# Minibinder edits against a Dyadobacter McjB-domain protein

A phenylalanine on a target loop marks one side of the binding site, which also takes in hydrophobic strand residues and a few charged side chains. The target is the microcin J25-processing protein McjB C-terminal domain-containing protein from Dyadobacter.

Target sequence: MGKIGKLVGKWRNLSGPEKRIFLRAGWCLIWIKAGLLLLPFPLFRKWYHRASRPSRIENTPPESVKRAVWAVDTAANLLPFELLCLPRALATKYLLRNAPALTLEIGIEINPAKQFEAHAWVEQNGNIIIGRWPDTVSYKRLWVWE

Starting minibinder, 64 residues: PRLIDLFEKLIPQFESNPYYLRKAQDALQKAKETVDVDEEAFSDYAAEFLETMMLFKEAEAAAQ

Predicted complex (target, then binder):
Amino acid sequence: MGKIGKLVGKWRNLSGPEKRIFLRAGWCLIWIKAGLLLLPFPLFRKWYHRASRPSRIENTPPESVKRAVWAVDTAANLLPFELLCLPRALATKYLLRNAPALTLEIGIEINPAKQFEAHAWVEQNGNIIIGRWPDTVSYKRLWVWE
Amino acid sequence: PRLIDLFEKLIPQFESNPYYLRKAQDALQKAKETVDVDEEAFSDYAAEFLETMMLFKEAEAAAQ
């Protein structure tokens, strides 16, 4: 069974809500990556904040949060360009923009080899929902994207 | 302050890509110019530096 046959089988087994959020995640990642590459950051921030403005803050079931995170990671792994922490965090926050208490965090990974790396992740009520790092690494939070 | 010292230590990571090196240096210079003058502007430029670093890492991953 080829790679395409596996993907078709996985697609057919998805529920309606899973299919919808997966497609939304894919489009969101494409637009976010394009914006990050083509726009100056100040302009991109303006567009992203306008687009990601919540219409109504509502409690979001844990299942819906997990589904959105799954969709972002799955779509990012399938798209033909590199999508690391920042696009994934931005897409997740966009998809869950109506959920309460979401923050996009940016910090520095403290690497044992002293090679500091920037990282972005999303928290809900202080709990990391996407972008979690291994226990053997520590991050210092620097600021919050609101 | 301490954030600017950290950013200066990160600059050598960009040396393999002159485009991202220049973008990171520009963001750092703007952050230095605003750190004691305009806290909101400093935060924006600091974020721009970190975002530039993350995009640089994506570009490196794509090249492999």
């Amino acid at each position: 069974m080829g790679k395409i046959g596996k993907l078709v089988g996985k697609w057919r087994n998805l529920s309606g809500p899973e299919k919808r959020i997966f497609l939304r995640a894919g489009w969101c990642l494409i637009w976010i990556k394009a914006g990050l590459l083509l726009l100056p950051f100040p302009l991109f921030r303006k567009w992203y904040h306008r687009a990601s403005r919540p219409s109504r803050i509502e409690n979001t079931p844990p299942e819906s949060v997990k589904r959105a995170v799954w969709a972002v990671d799955t779509a990012a792994n399938l798209l033909p360009f590199e999508l690391l922490c920042l696009p994934r965090a931005l897409a997740t926050k966009y998809l869950l923009r109506n959920a309460p208490a979401l923050t996009l965090e940016i910090g520095i990974e403290i690497n044992p080899a002293k090679q500091f790396e920037a990282h972005a992740w999303v928290e809900q009520n202080g709990n990391i929902i996407i972008g979690r790092w291994p226990d053997t690494v520590s991050y210092k939070r620097l600021w919050v994207w609101e | 302050p301490r954030l600017i010292d950290l950013f200066e230590k990160l600059i050598p990571q960009f040396e393999s890509n002159p485009y991202y090196l220049r973008k990171a240096q520009d963001a750092l210079q703007k952050a230095k110019e605003t750190v004691d003058v305009d806290e909101e502007a400093f935060s924006d430029y600091a974020a721009e530096f970190l975002e530039t670093m993350m995009l640089f890492k994506e570009a490196e991953a794509a090249a492999q």

All structures and outcomes here are computational predictions, and none has been confirmed by experiment.

The binder's helix 1 lies against that phenylalanine, target Phe116, while helix 3 supplies most of the interface. Each step applies script-chosen edits to the incumbent, the best design so far, and is compared with it. Edited residues always belong to the binder, and the partners they touch belong to the target.

## Step 1: Ala47Leu

Ala47, on helix 3, rests against target Trp143. With leucine there, the design ranks about level with the incumbent, which stays. Leu47 reaches target Phe41, Arg45 and Ile106, but binder Glu51 loses its salt bridge to Arg45 and some neighbouring packing disappears. The gains and losses may cancel.

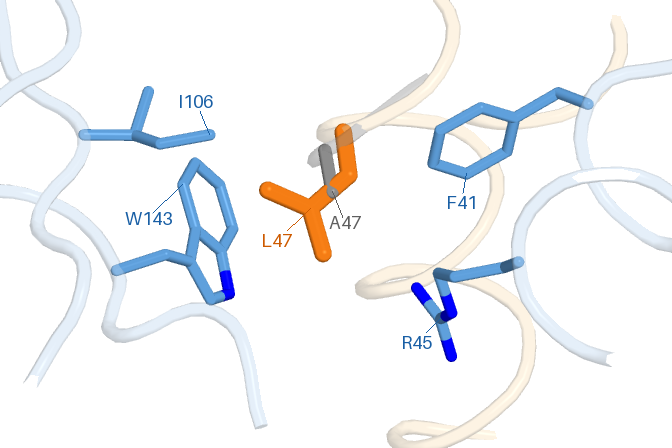
Ala47Leu beside target Phe41, Arg45, Ile106 and Trp143, with the old side chain gray, the new one orange and target residues blue. Here and below, any dashes link polar atoms that lie close in one sampled model; some don't hold up in repeat predictions, and the text doesn't count them.

## Step 2: Gln13Leu

Gln13, on helix 1, touches target Gln115 and hydrogen-bonds to the backbone of Phe116. The leucine variant is predicted to bind more weakly and cannot be placed reliably on the target. A leucine side chain cannot form that hydrogen bond, which probably helps position helix 1.

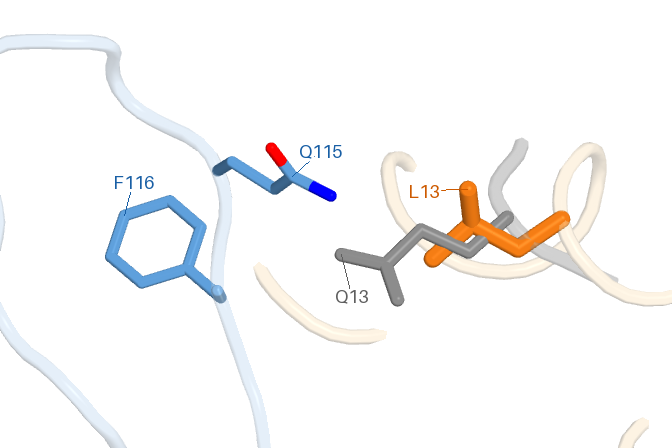
Gln13Leu next to target Gln115 and Phe116.

## Step 3: Glu48Phe + Met53Arg + Ala62Tyr

Along helix 3, Glu48 touches target Phe41, Met53 lies on Glu117 and Ala118, and Ala62 meets Glu82. The combination ranks lower. Its binding mode is uncertain, so contacts cannot show whether the added rings or the changed charges are responsible.

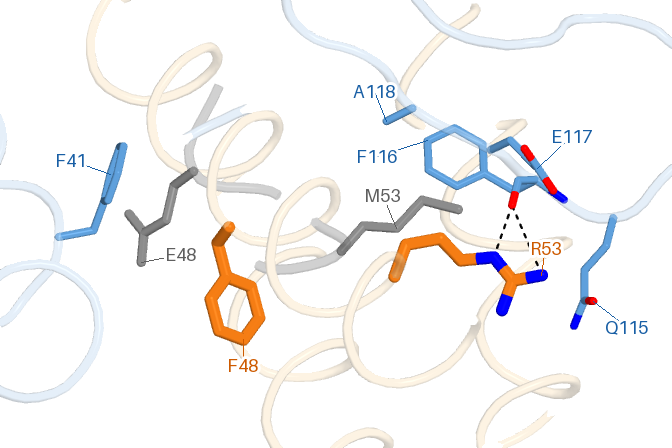
Met53Arg and Glu48Phe with target Phe41, Phe116, Glu117 and Ala118.

## Step 4: Asp44Gln + Ala47Gln + Met54Tyr

On helix 3, Asp44 grazes target Arg45 and Ala47 touches Trp143, while Met54 sits in a pocket formed by Cys85, Leu86, Ile106, Ala118, His119 and Ala120. This variant underperforms in silico and yields no dependable complex. A rigid tyrosine ring may fit the pocket poorly, though the glutamines could also contribute.

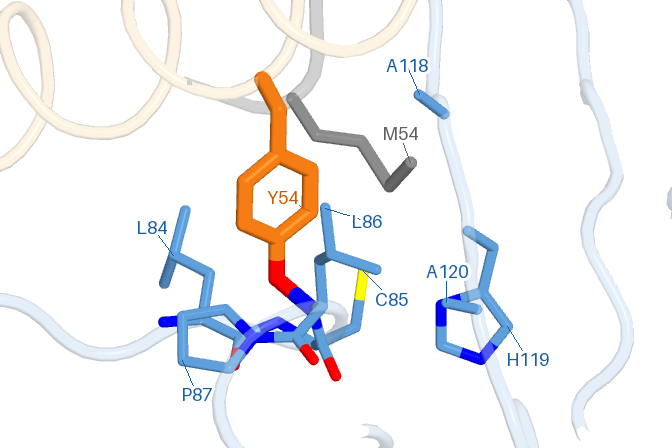
Met54Tyr among target Cys85, Leu86, Ala118, His119 and Ala120.

## Step 5: Glu48Val + Leu50Val + Met54Ser

All three helix 3 side chains shrink: Glu48 beside target Phe41, Met54 in its pocket, and Leu50 against Ile106, Ile108, Ala118 and Leu142. The design is predicted to bind worse, and its placement is unresolved. Lost hydrophobic bulk is a plausible cause, as is the modest helix propensity of valine and serine.

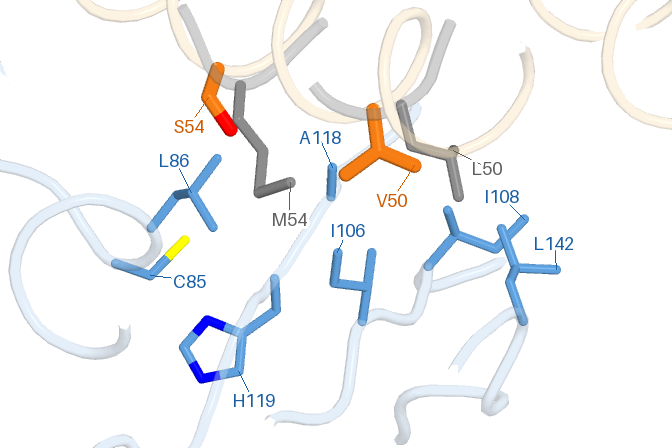
Met54Ser and Leu50Val facing target Leu86, Ile106, Ile108, Ala118 and Leu142.

## Step 6: Gln13Ile + Met54Val + Glu58Met

Gln13 bonds to the backbone of target Phe116, and Met54 occupies the pocket. Glu58, late in helix 3, forms a salt bridge with target Lys33, hydrogen-bonds to the Leu84 backbone and touches Pro87. Replacing them gives a design that ranks lower, with no trustworthy position on the target. It removes polar anchors and shortens the pocket residue, any of which could matter.

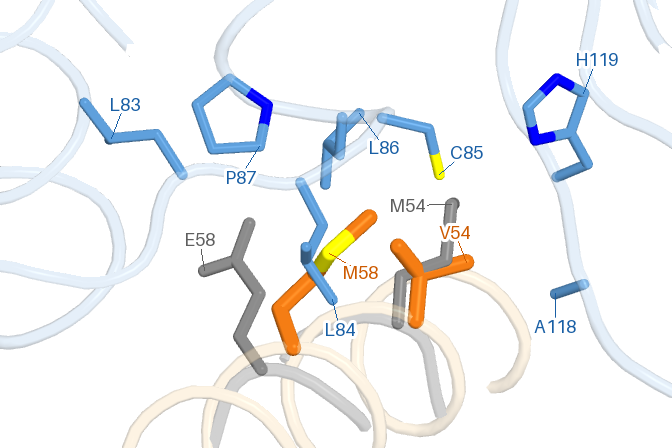
Met54Val and Glu58Met, overlaid on the incumbent's pose, near target Leu84, Cys85, Leu86, Pro87 and Ala118.

## Step 7: Glu51Val

Glu51, midway along helix 3, pairs with target Arg45 while lying against Phe41, Leu86 and Trp145. The valine variant is predicted to bind far more tightly and becomes the incumbent.

Val51 keeps the contacts with target Phe41 and Leu86, and binder Ser43 gains a hydrogen bond to Trp143. The salt bridge is gone, as is some packing by binder Leu50 and Leu55. Burying a carboxylate in this largely hydrophobic patch probably costs more than the salt bridge repays.

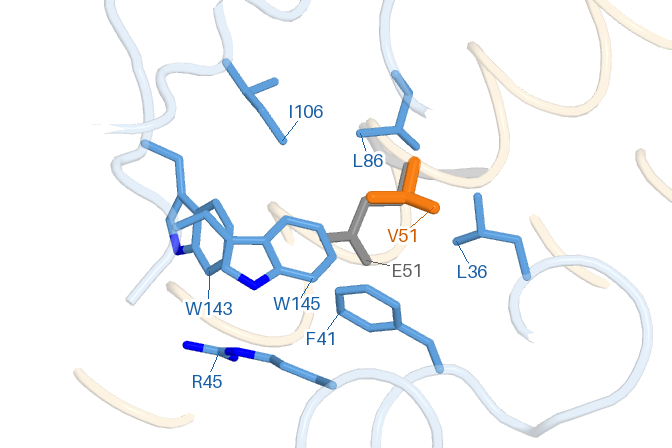
Glu51Val surrounded by target Phe41, Arg45, Leu86 and Trp145.

## Step 8: Leu6Ile + Ser43Arg + Met54Ile

Leu6, on helix 1, touches target Ile108 and Phe116. On helix 3, Ser43 hydrogen-bonds to Trp143 and Met54 fills the pocket. Together the edits underperform the incumbent in silico. Ile6 touches only Phe116, Arg43 lies against Trp143 with just its backbone hydrogen bond remaining, and Ile54 misses Ile106 and Ala120. Poorer pocket filling or the lost serine bond could explain the drop.

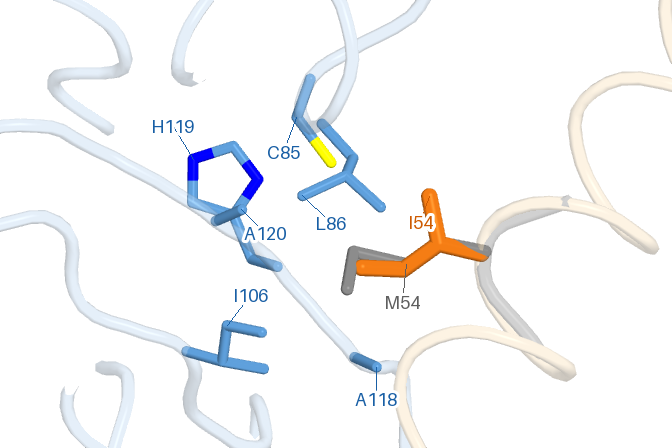
Met54Ile with target Cys85, Leu86, Ile106, Ala118, His119 and Ala120.

## Step 9: Leu50Val + Met53Phe + Met54Leu

In the incumbent, Leu50 meets target Ile106 and Leu142, Met53 covers Glu117 and Ala118, and Met54 holds the pocket. The edited design is predicted to bind more weakly. Val50 shifts to Ile108 and Trp143, Phe53 meets Phe116 and Ala118, and Leu54 retains only Leu86 and Ala118. Thinner pocket packing may be costly in this background, but no edit is tested separately.

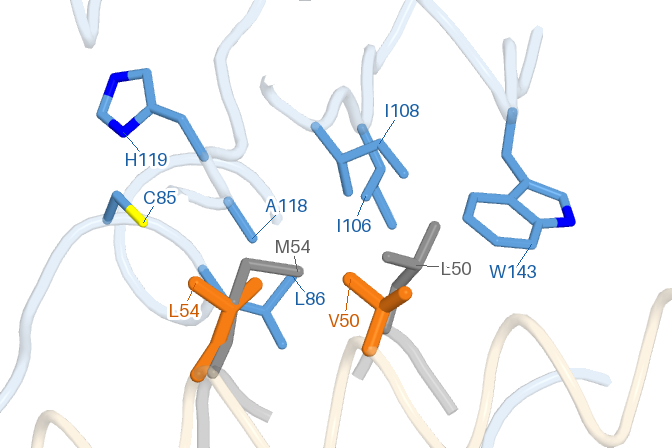
Met54Leu and Leu50Val against target Leu86, Ile106, Ile108, Ala118 and Trp143.

## Step 10: Leu6Ile

Leu6, which contacts target Ile108 and Phe116, now changes alone. The variant ranks higher, so Ile6 is carried forward with Val51. Ile6 keeps Phe116 and loses Ile108, which leaves the gain unexplained by contacts. The result does suggest that the decline in step 8 involves Ser43Arg, Met54Ile or both.

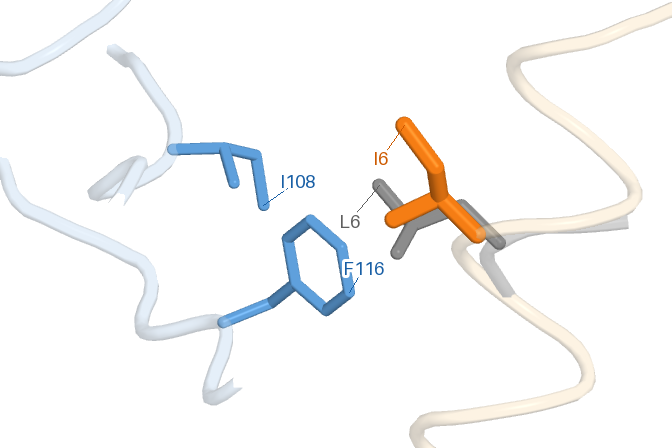
Leu6Ile beside target Ile108 and Phe116.

## Step 11: Ile6Phe + Met54Val + Lys57Met

Ile6 leans on target Phe116, Met54 sits in the pocket, and Lys57 on helix 3 only brushes Leu84 and Glu117. This combination is predicted to bind far worse, and no reliable arrangement of the complex emerges. As in step 6, valine may be too short for the pocket, although the other edits could share the blame.

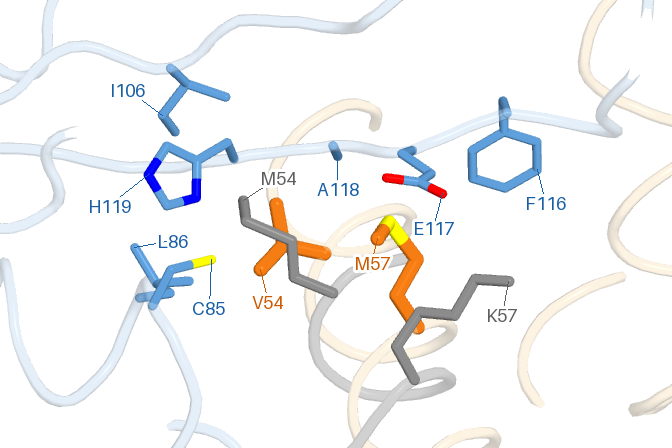
Met54Val and Lys57Met near target Cys85, Leu86, Phe116, Glu117 and Ala118.

## Step 12: Glu58Asp

Glu58 bridges to target Lys33, bonds to the Leu84 backbone and lies along Glu82, Leu83, Leu84 and Pro87. Aspartate has the same charge and is one methylene shorter. The design ranks far lower.

Asp58 keeps the salt bridge and still touches Leu84, but loses the backbone hydrogen bond and the rest of its packing. Binder Ile6 also parts from Phe116. Charge alone seems insufficient here, and glutamate's length is probably needed to engage the loop.

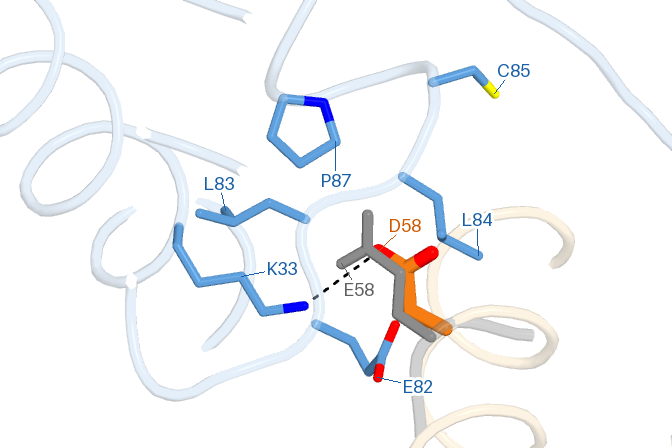
Glu58Asp with target Lys33, Glu82, Leu83, Leu84 and Pro87.

## Step 13: Ala61Lys

Ala61, near the end of helix 3, touches target Glu82. Predicted binding is essentially unchanged with lysine, and the edit is not kept. Lys61 rests on Glu82 without forming a salt bridge, while binder Ala62 loses contact with it. Opposite charges may offer little at an edge where water can screen them.

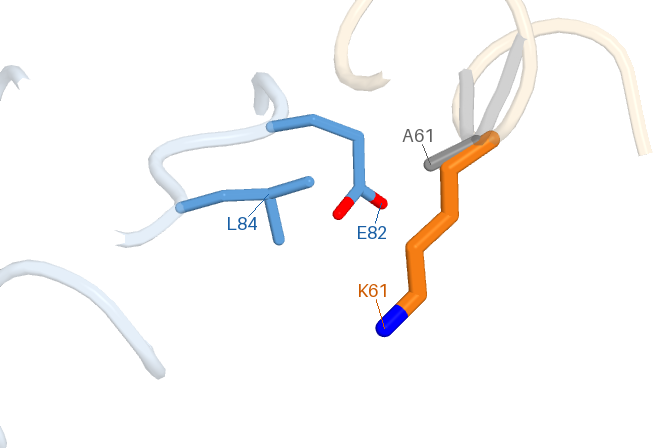
Ala61Lys alongside target Glu82 and Leu84.

## Step 14: Leu10Ala + Ala47Leu + Met53Phe

Leu10, on helix 1, contacts target Phe116. Ala47 now touches target Phe41 and Trp143, and Met53 lies over Glu117 and Ala118. The variant outperforms the incumbent in silico, and all three edits are carried forward.

Leu47 spreads across target Phe41, Arg45, Ile106, Trp143 and Trp145. Phe53 adds a contact with Phe116, which Ala10 still touches and binder Phe7 now reaches. Binder Ile6 gains Ile108 and Ala46 gains Trp143, while Ser43 gives up its hydrogen bonds and Leu50 leaves Leu142.

Broader hydrophobic packing likely outweighs those losses, and the small Ala10 may leave room for the rings around Phe116. The credit belongs to the set, since Ala47Leu alone is neutral in the starting design and neither other edit is isolated.

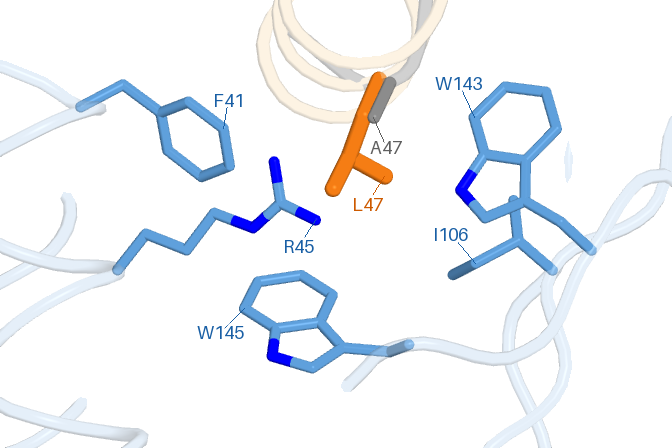
Ala47Leu among target Phe41, Arg45, Ile106, Trp143 and Trp145.

## Step 15: Arg22Glu + Leu50Val + Met54Leu

Arg22, on helix 2, has no lasting contact with the target. Leu50 now touches Ile108 and Trp143, and Met54 meets Cys85, Leu86, Ala118, His119 and Ala120. The variant ranks about the same, leaving the incumbent in place.

Glu22 stays off the interface, Val50 keeps leucine's partners, and Leu54 loses His119 and Ala120. Binder Phe49 gains Phe116 as Ile6 loses Ile108. Positions 50, 53 and 54 match step 9, so the surrounding sequence may cushion the shorter side chains here.

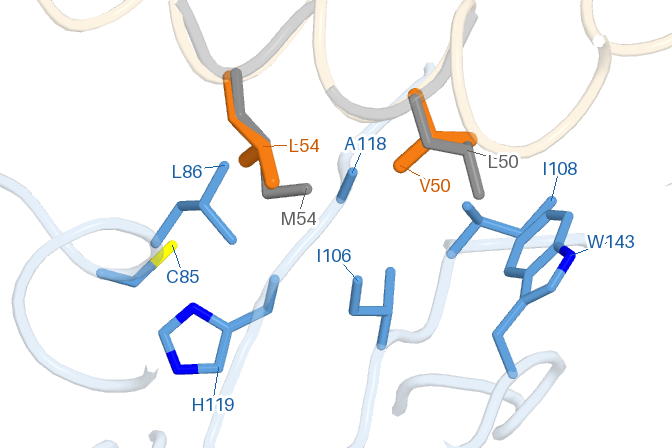
Met54Leu and Leu50Val with target Cys85, Leu86, Ile108, Ala118 and Trp143.

## Step 16: Ala10Gln

Ala10 sits against target Phe116. The glutamine variant is predicted to bind about as well and is not adopted. Gln10 keeps that contact and binder Ser43 regains a hydrogen bond to Trp143, but binder Ile6, Phe7 and Gln13 each lose some packing. These shifts may offset one another.

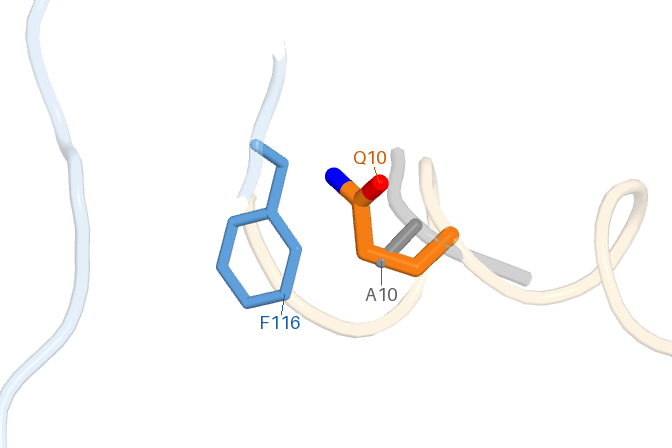
Ala10Gln next to target Phe116.

## Step 17: Ala10Glu + Leu55His + Lys57Arg

Ala10 touches target Phe116, Leu55 on helix 3 rests on target Leu36, and Lys57 skims Leu84. With these replaced, the design underperforms in silico. Glu10 and His55 keep the same partners and Arg57 forms a salt bridge with Glu117, while helix 1 sheds the same contacts as in step 16. Placing charged or polar groups against hydrophobic partners may cost more than the bridge returns.

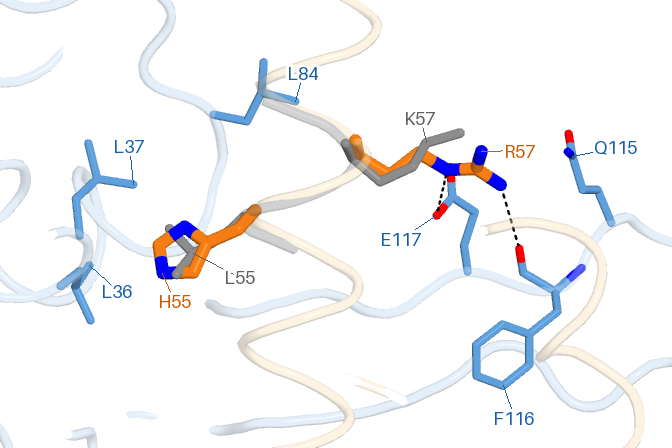
Lys57Arg and Leu55His near target Leu36, Leu37, Leu84 and Glu117.

## Step 18: Glu39Pro + Leu50Val + Met54Leu

Glu39, early in helix 3, makes no consistent target contact, while Leu50 touches Ile108 and Trp143 and Met54 fills the pocket. The result ranks roughly level with the incumbent, which is retained. Pro39 remains off the interface, and Val50 and Leu54 pack as in step 15. Binder Ser43 regains its hydrogen bonds to Trp143. Proline is often tolerated near the start of a helix, which may apply here.

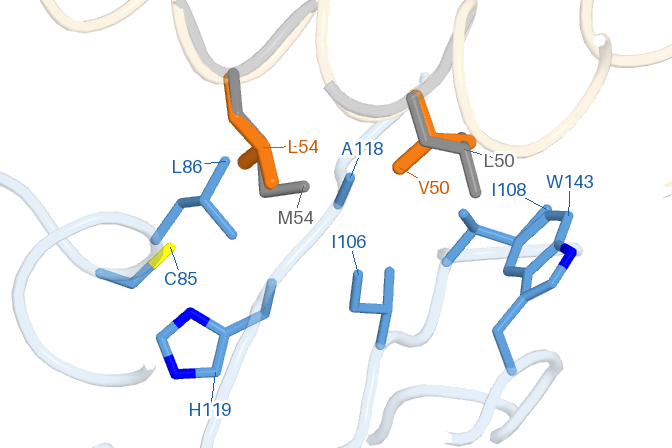
Met54Leu and Leu50Val beside target Cys85, Leu86, Ile108, His119 and Trp143.

## Leu6Ile + Leu10Ala + Ala47Leu + Glu51Val + Met53Phe

The best design overall is that of step 14, which includes the edits from steps 7 and 10. It ranks far higher than the start, and its interface is predicted with confidence.

Final sequence: PRLIDIFEKAIPQFESNPYYLRKAQDALQKAKETVDVDEEAFSDYALEFLVTFMLFKEAEAAAQ

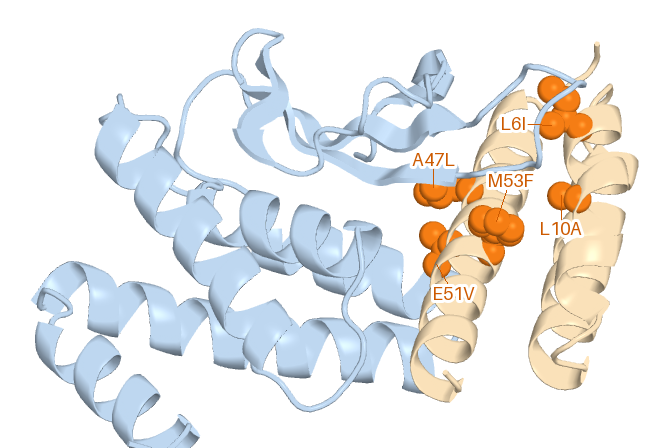
The whole final complex, with the target pale blue, the binder pale orange and side chains that differ from the start as orange spheres.

## What this target wants from a binder

The predictions favor a hydrophobic face on helix 3. The clearest preference is at binder position 51, where valine suits target Phe41 and Leu86 far better than glutamate does. Leu47 and Leu50 extend that face over target Ile106, Ile108 and Trp143. Around target Phe116, the favored arrangement combines binder Ile6, Phe7 and Phe53 with alanine, or equally glutamine, at position 10.

At binder position 54, methionine makes the fullest modelled contact with the pocket around target Leu86 and Ala118. Leucine, paired with Val50, is tolerated in the final background. Designs with tyrosine, serine, valine or isoleucine at 54 all rank lower, though each carries other edits too.

Polar anchors flank this core: binder Gln13 bonds to the backbone of target Phe116, and binder Glu58 reaches both target Lys33 and the Leu84 backbone. The predictions argue against making position 13 hydrophobic, shortening position 58 or leaving a carboxylate at 51, and less certainly against combining polar residues at 10 and 55. Lysine at 61 brings no predicted gain, and a salt bridge is no guarantee of a higher rank.